The binder covers a surface made of a short helix, neighbouring strands and loops on the target, a cyclophilin TM1367-like domain-containing protein from Actinomycetes.

Target sequence, possibly a single domain: MAKIVITGDRLTVELTAWEKTKAVHGDVTVPLGSVSEVAVVDHPLDAAKGLRAPGTSVPGVTKAGTWISGGERRFVLASRGERAVRITLTGGSHGNFDELVVAVEDPEARAAEIRTAAGR

Starting minibinder, 90 residues: DEEEEEFKIFLEFENDDGEPVKLEISFRVLQLDGKEIADVRTPNGTYRVELKEFLEDFRSFIEQLRKNGVPVKIKFGFFDDLFEEEEELQ

The two are predicted to dock like this:
Amino acid sequence: MAKIVITGDRLTVELTAWEKTKAVHGDVTVPLGSVSEVAVVDHPLDAAKGLRAPGTSVPGVTKAGTWISGGERRFVLASRGERAVRITLTGGSHGNFDELVVAVEDPEARAAEIRTAAGR
Amino acid sequence: DEEEEEFKIFLEFENDDGEPVKLEISFRVLQLDGKEIADVRTPNGTYRVELKEFLEDFRSFIEQLRKNGVPVKIKFGFFDDLFEEEEELQ
Repeated sequence: MAKIVITGDRLTVELTAWEKTKAVHGDVTVPLGSVSEVAVVDHPLDAAKGLRAPGTSVPGVTKAGTWISGGERRFVLASRGERAVRITLTGGSHGNFDELVVAVEDPEARAAEIRTAAGR
Repeated sequence: DEEEEEFKIFLEFENDDGEPVKLEISFRVLQLDGKEIADVRTPNGTYRVELKEFLEDFRSFIEQLRKNGVPVKIKFGFFDDLFEEEEELQ
């Protein structure tokens, strides 16, 4: 399962070996100051909409990768029955993610930790 | 690492839009401190994990697909990574 690591002014979503392979993506690092909202979502698979970059998308089962819709770029990593943190980011769409939707252990605790670190 | 073989696992299954997903994962097996380590290649670099944990994660993903009725094809290949960066499929 992916981990949220906060170091200095950066937030990193650390992926396991297999998660990187499924998502065709490495760890995701964003400026902590770019975090504008953090929520816990019950149905994270619904976030995967629009054009999909290479990755994994199995209906109702598992999704891992990058989705582009309306000029927004979302990283989604979750499986059936998992709850996730949704991290909304500011800073535009020039190759940076606008939103991260990632299944993590104890998503309520992780969301609170991120909000505190980002001053939200 | 010059003497070690590179392994490939290819997975193929169907996405929600009917597009086939083709996943490829490459790794080497190393012996470090009495343990087998997978030195895994990802799109963003390589990293190390115990081979047992890597294979258990792989098996878990396959079982998740199968449990939900998703047909999956698995192919294995070998890769000579010292002098050739070619893919070999089975």

All structures here are computed, and every statement about binding is a prediction from a modelled interface, not a measurement. Each variant edits the best design so far and is compared with it.

## Binder positions 17 and 61

What do glycine in place of Asp17 and methionine in place of Phe61 do?

Result: Predicted affinity is about the same, so neither stays. The starting design has no reliable placement on the target. Here, Met61 in the binder's helix meets target Trp18 and Lys22, while loop residue Gly17 makes no lasting contact.

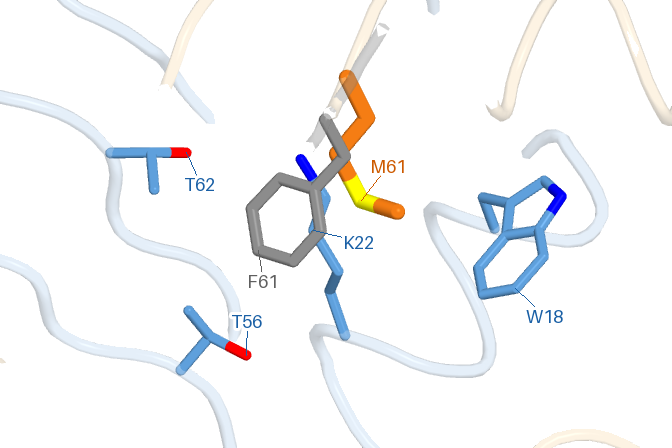
Methionine (orange) in place of Phe61 (gray), with target Trp18, Lys22, Thr56 and Thr62 (blue). Dashes in these pictures mark polar contacts in a single prediction; the description keeps to bonds found in a majority of the models.

## Position 14

Does leucine in place of Glu14, in the first strand, matter?

Result: Predicted binding hardly changes, and Glu14 stays. Neither version settles convincingly on the target.

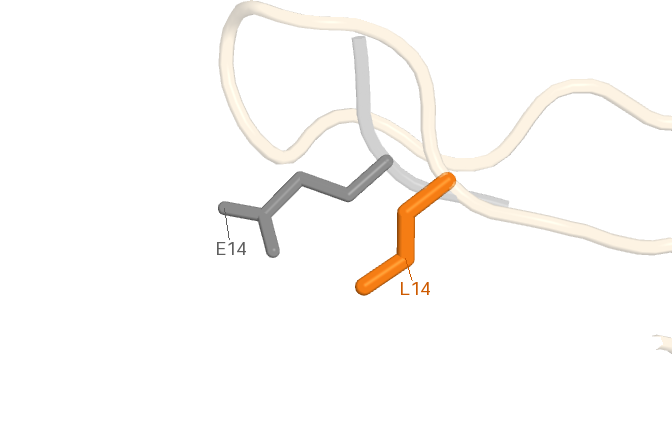
Leucine in place of Glu14, with no target residue near enough to draw.

## Positions 19 and 21

What about asparagine in place of Glu19 and aspartate in place of Val21, in the second strand?

Result: Predicted affinity is higher, and both edits are kept. The binder now has a defined position, with Asp21 forming a salt bridge to target Arg52. Asn19 has no stable partner, so the charge pair is the likelier cause, though neither edit is tested alone.

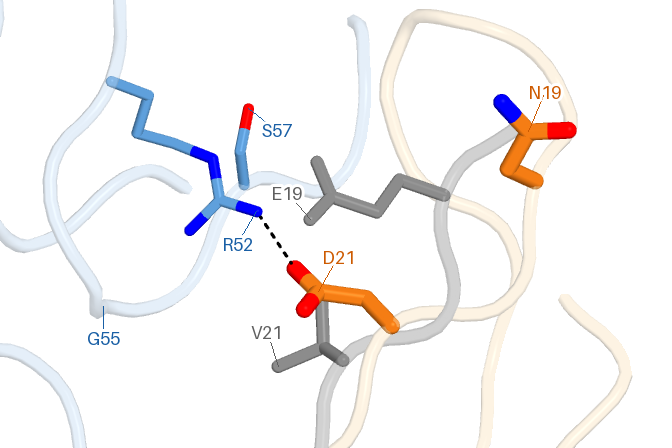
Aspartate in place of Val21 and asparagine in place of Glu19, with target Arg52, Gly55 and Ser57.

## Positions 13 and 61

How does tryptophan in place of Phe13 fare with leucine in place of Phe61?

Result: The variant is predicted to bind far more weakly and is dropped. Strand residue Phe13 had rested on target Thr56 and Val58, and Phe61 on target Trp18, Lys22 and Thr56. Reshaping both leaves no dependable placement.

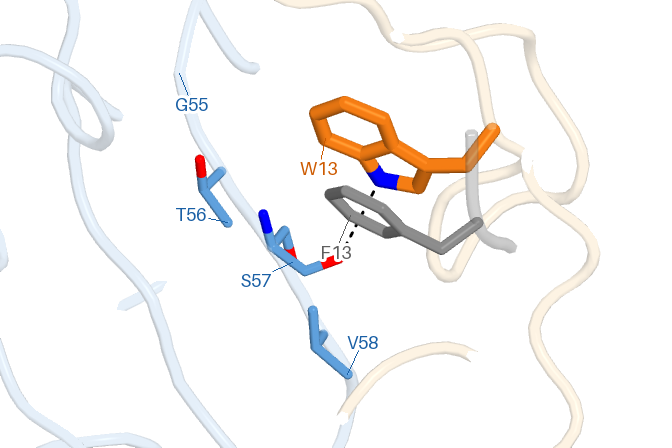
Tryptophan in place of Phe13, with target Thr56 and Val58.

## Positions 54 and 61

What if leucine stands in place of both Phe54 and Phe61, in the helix?

Result: Predicted affinity is much lower, so both rings stay. Phe54 had covered target Ala17 and, with Phe61, target Trp18. The binder no longer docks reliably, perhaps because leucines cover less surface.

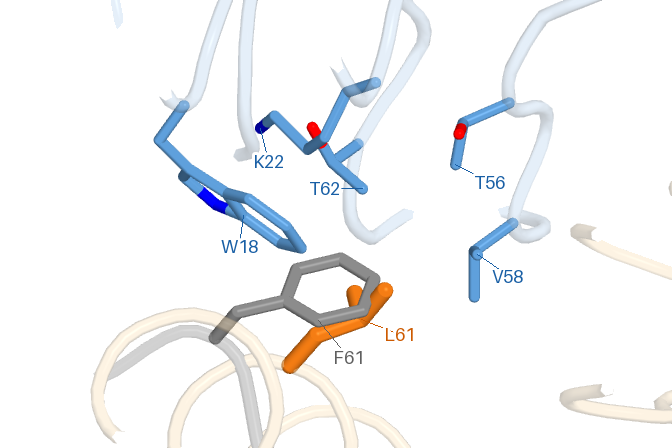
Leucine in place of Phe61, with target Trp18, Lys22 and Thr56.

## Positions 54 and 61 again

And isoleucine in place of Phe54, with methionine in place of Phe61?

Result: This pair is predicted to weaken binding and is set aside. Both still touch target Trp18 but give up Ala17, Lys22 and Thr56. Other contacts shift, with binder Leu23 gaining target Trp18 and binder Gln64 losing target Thr62 and Ser79.

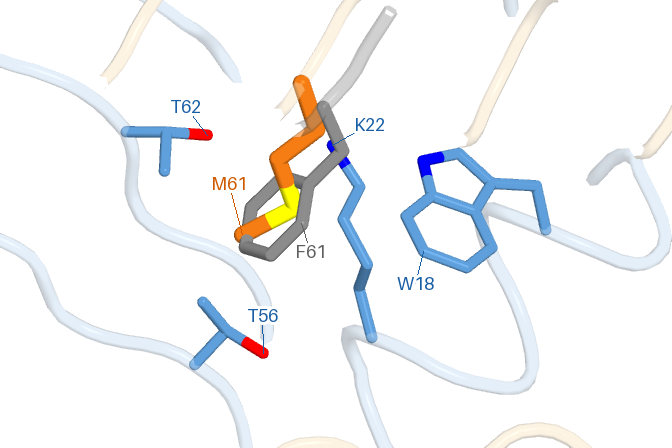
Methionine in place of Phe61, with target Trp18, Lys22 and Thr56.

## Position 61

What does glutamine in place of Phe61 do alone?

Result: It is predicted to diminish binding sharply, and Phe61 stays. No clear binding position remains, suggesting that a polar amide cannot replace the ring against target Trp18, Lys22 and Thr56.

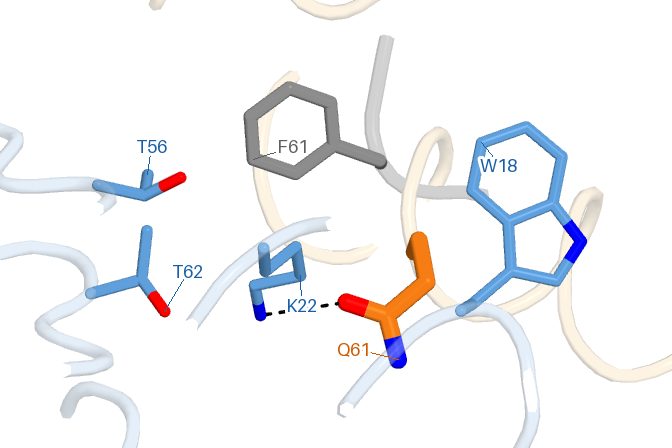
Glutamine in place of Phe61, with target Trp18, Lys22 and Thr56.

## Positions 21 and 47

What follows from glutamate in place of Asp21 and alanine in place of Tyr47?

Result: Predicted affinity is similar, and neither is adopted. Glu21 preserves the salt bridge to target Arg52. In the fourth strand, Ala47 touches target Ala17 instead of Lys20, which binder Thr42 picks up, possibly compensating.

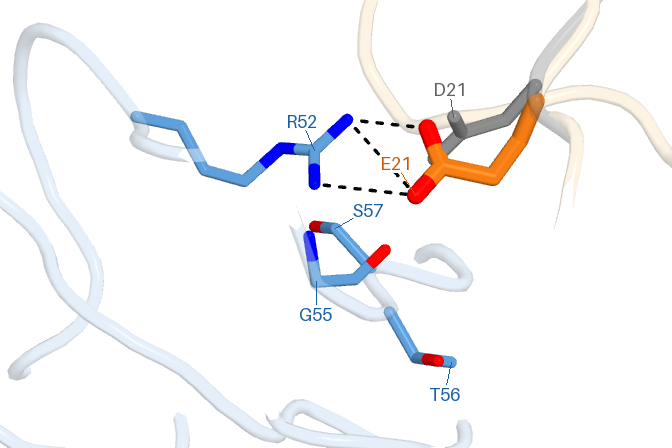
Glutamate in place of Asp21, with target Arg52 and Ser57.

## Positions 57 and 61

How about asparagine in place of Asp57 and tyrosine in place of Phe61?

Result: The pair is predicted to weaken binding greatly and is discarded. Both original helix residues lay against target Trp18, and docking now becomes uncertain. Burying tyrosine's hydroxyl may be costly, but the lost charge could also matter.

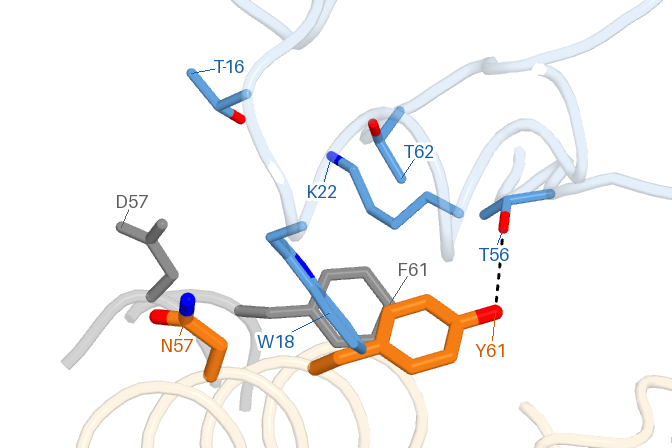
Tyrosine in place of Phe61 and asparagine in place of Asp57, with target Thr16, Trp18 and Lys22.

## Position 49

What happens with isoleucine in place of Val49, in the fourth strand?

Result: Predicted affinity is far lower, so valine remains. Its contact with target Ala17 may leave no room for an extra carbon, though the variant has no trustworthy placement to confirm this.

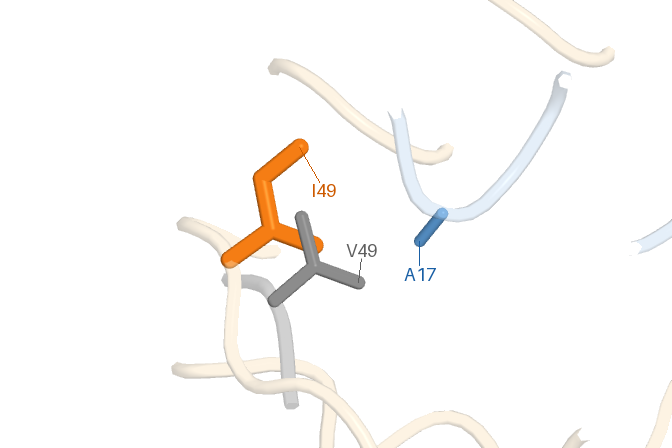
Isoleucine in place of Val49, with target Ala17.

## Positions 57 and 64

What do proline in place of Asp57 and phenylalanine in place of Gln64 do?

Result: This variant is predicted to bind much more weakly and is not kept. Asp57 had touched target Trp18, while Gln64 had met target Val61 and Thr62 and hydrogen-bonded to Ser79. Reliable docking disappears, plausibly because proline disrupts the binder's helix.

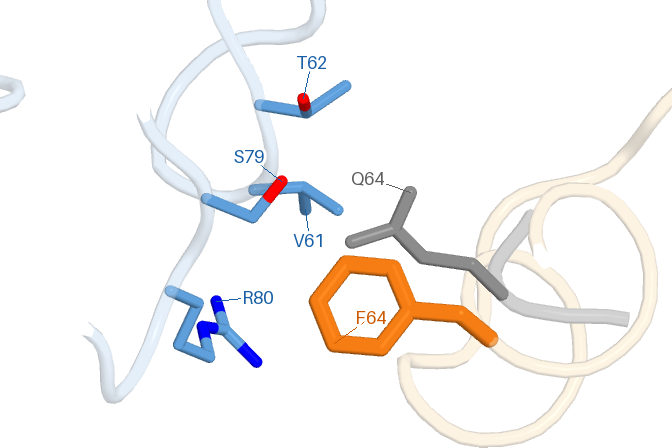
Phenylalanine in place of Gln64, with target Val61, Thr62 and Ser79.

## Positions 64 and 68

How does the helix take leucine in place of Gln64 and tyrosine in place of Asn68?

Result: Together they are predicted to boost binding, and both carry forward. Leu64 still lies against target Val61 and Thr62, Tyr68 lies against target Val61 and Arg80, and binder Phe61 gains target Thr62. Hydrogen bonds to target Ser79 and Arg80 vanish, so nonpolar packing seems to outweigh them.

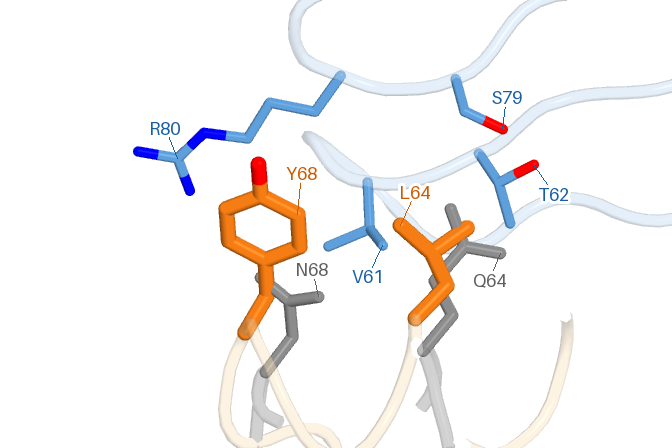
Leucine in place of Gln64 and tyrosine in place of Asn68, with target Val61, Thr62, Ser79 and Arg80.

## Position 6

Does aspartate in place of Glu6, in the first strand, make a difference?

Result: Predicted binding is essentially unchanged, and Glu6 stays. Neither acid touches the target consistently.

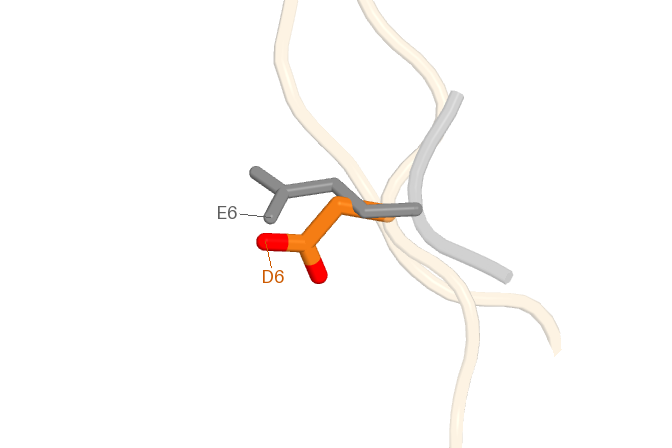
Aspartate in place of Glu6, with no target residue near enough to draw.

## Position 23

What about isoleucine in place of Leu23, in the second strand?

Result: Predicted affinity is lower, so leucine is retained. The side chain trades target Thr21 and Lys22 for Thr56, while binder Phe61 loses that threonine and binder Val49 loses target Ala17. Branching nearer the backbone apparently disturbs the fit, despite a new hydrogen bond from binder Asn44 to target Gly26.

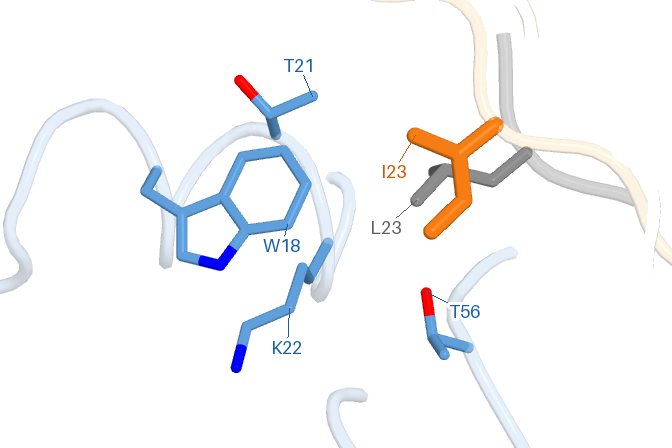
Isoleucine in place of Leu23, with target Thr21, Lys22 and Thr56.

## Positions 49 and 54

How do methionine in place of Val49 and isoleucine in place of Phe54 fare?

Result: They are predicted to diminish binding and are dropped. Met49 keeps target Ala17, but Ile54 holds only Trp18. Binder Asn44 loses its hydrogen bond to target His25, and binder Phe61 loses target Thr56. New contacts from binder Thr42 and Leu64 apparently do not compensate.

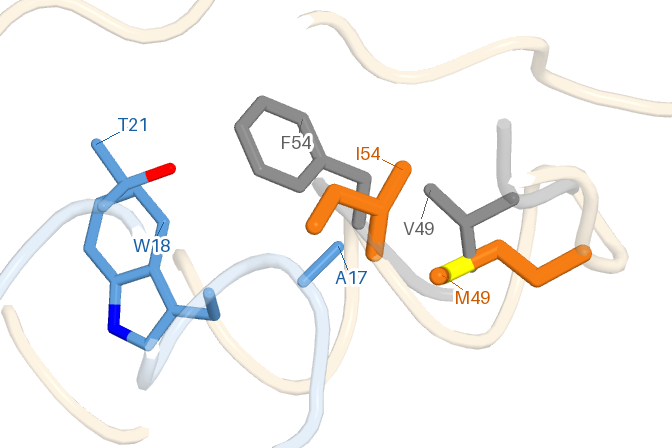
Isoleucine in place of Phe54 and methionine in place of Val49, with target Ala17, Trp18 and Thr21.

## Positions 64 and 68 again

What comes of tryptophan in place of Leu64 and glycine in place of Tyr68?

Result: Predicted affinity is much lower, and neither stays. Packing on target Val61, Thr62 and Arg80 gives way to an uncertain placement. Tryptophan may be too bulky, while glycine removes a ring and may loosen the helix.

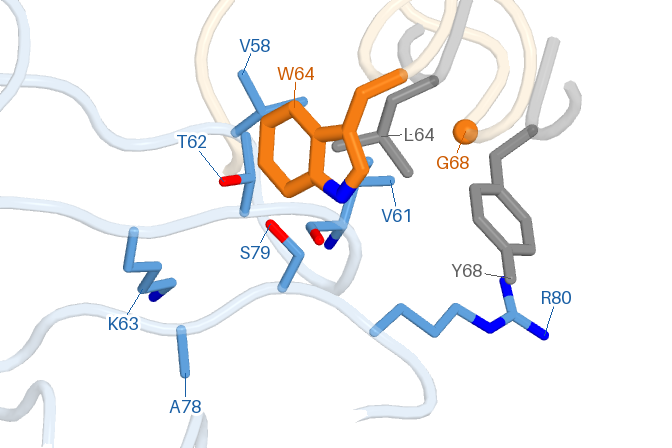
Tryptophan in place of Leu64 and glycine in place of Tyr68, overlaid on the earlier design's pose, with target Val61, Thr62 and Arg80.

## Position 58

What does methionine in place of Phe58, in the helix, do?

Result: The variant is predicted to bind more tightly and becomes the best design so far. Both side chains touch target Trp18, so the contacts do not explain the gain. Flexible methionine may simply fit better.

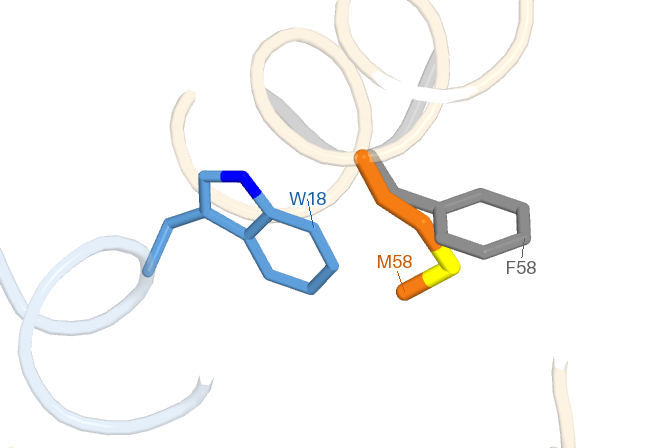
Methionine in place of Phe58, with target Trp18.

## Position 57

What happens with glycine in place of Asp57?

Result: It is predicted to weaken binding greatly, so aspartate stays. Packing on target Trp18 gives way to a backbone hydrogen bond, and binder Asn44 loses its bond to target His25. Lost side-chain contact and a floppier helix could both contribute.

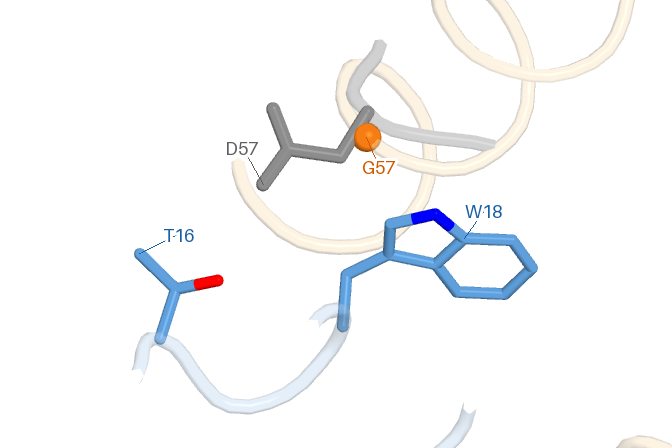
Glycine in place of Asp57, with target Thr16 and Trp18.

## What this target wants

The overall best design carries Asn19, Asp21, Met58, Leu64 and Tyr68. It has a confidently modelled interface and is predicted to bind far more tightly than the start.

Final sequence: DEEEEEFKIFLEFENDDGNPDKLEISFRVLQLDGKEIADVRTPNGTYRVELKEFLEDMRSFIELLRKYGVPVKIKFGFFDDLFEEEEELQ

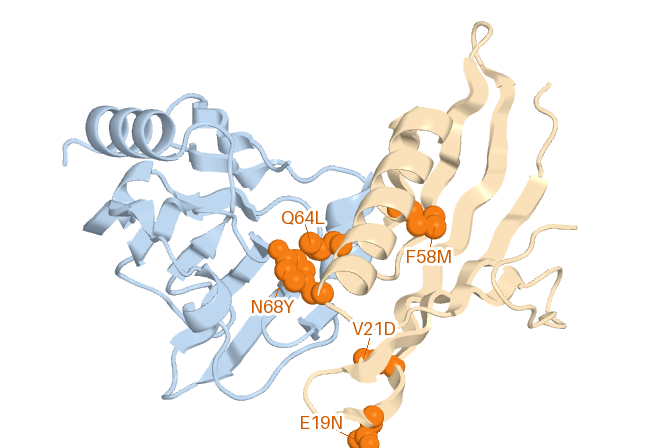
The final complex, with the target pale blue, the binder pale orange and side chains that differ from the start as orange spheres.

The predictions favor a largely nonpolar cradle for target Trp18, built from binder Leu23, Ile25, Phe54, Met58 and Phe61, together with Asp57. Binder Phe13, Leu65 and Val70 cover target Val58, while a leucine and tyrosine pair at binder positions 64 and 68 suits target Val61, Thr62 and Arg80. The polar anchors are an acid of either length at binder position 21, facing target Arg52, and binder Asn44, bonded to the backbone of target His25.

In the binder, the predictions argue against isoleucine at 23 or 49, glutamine at 61 and glycine at 57. Less certainly, since these edits come only in pairs, they also disfavor aliphatic residues at 54, proline at 57 and large rings at 64.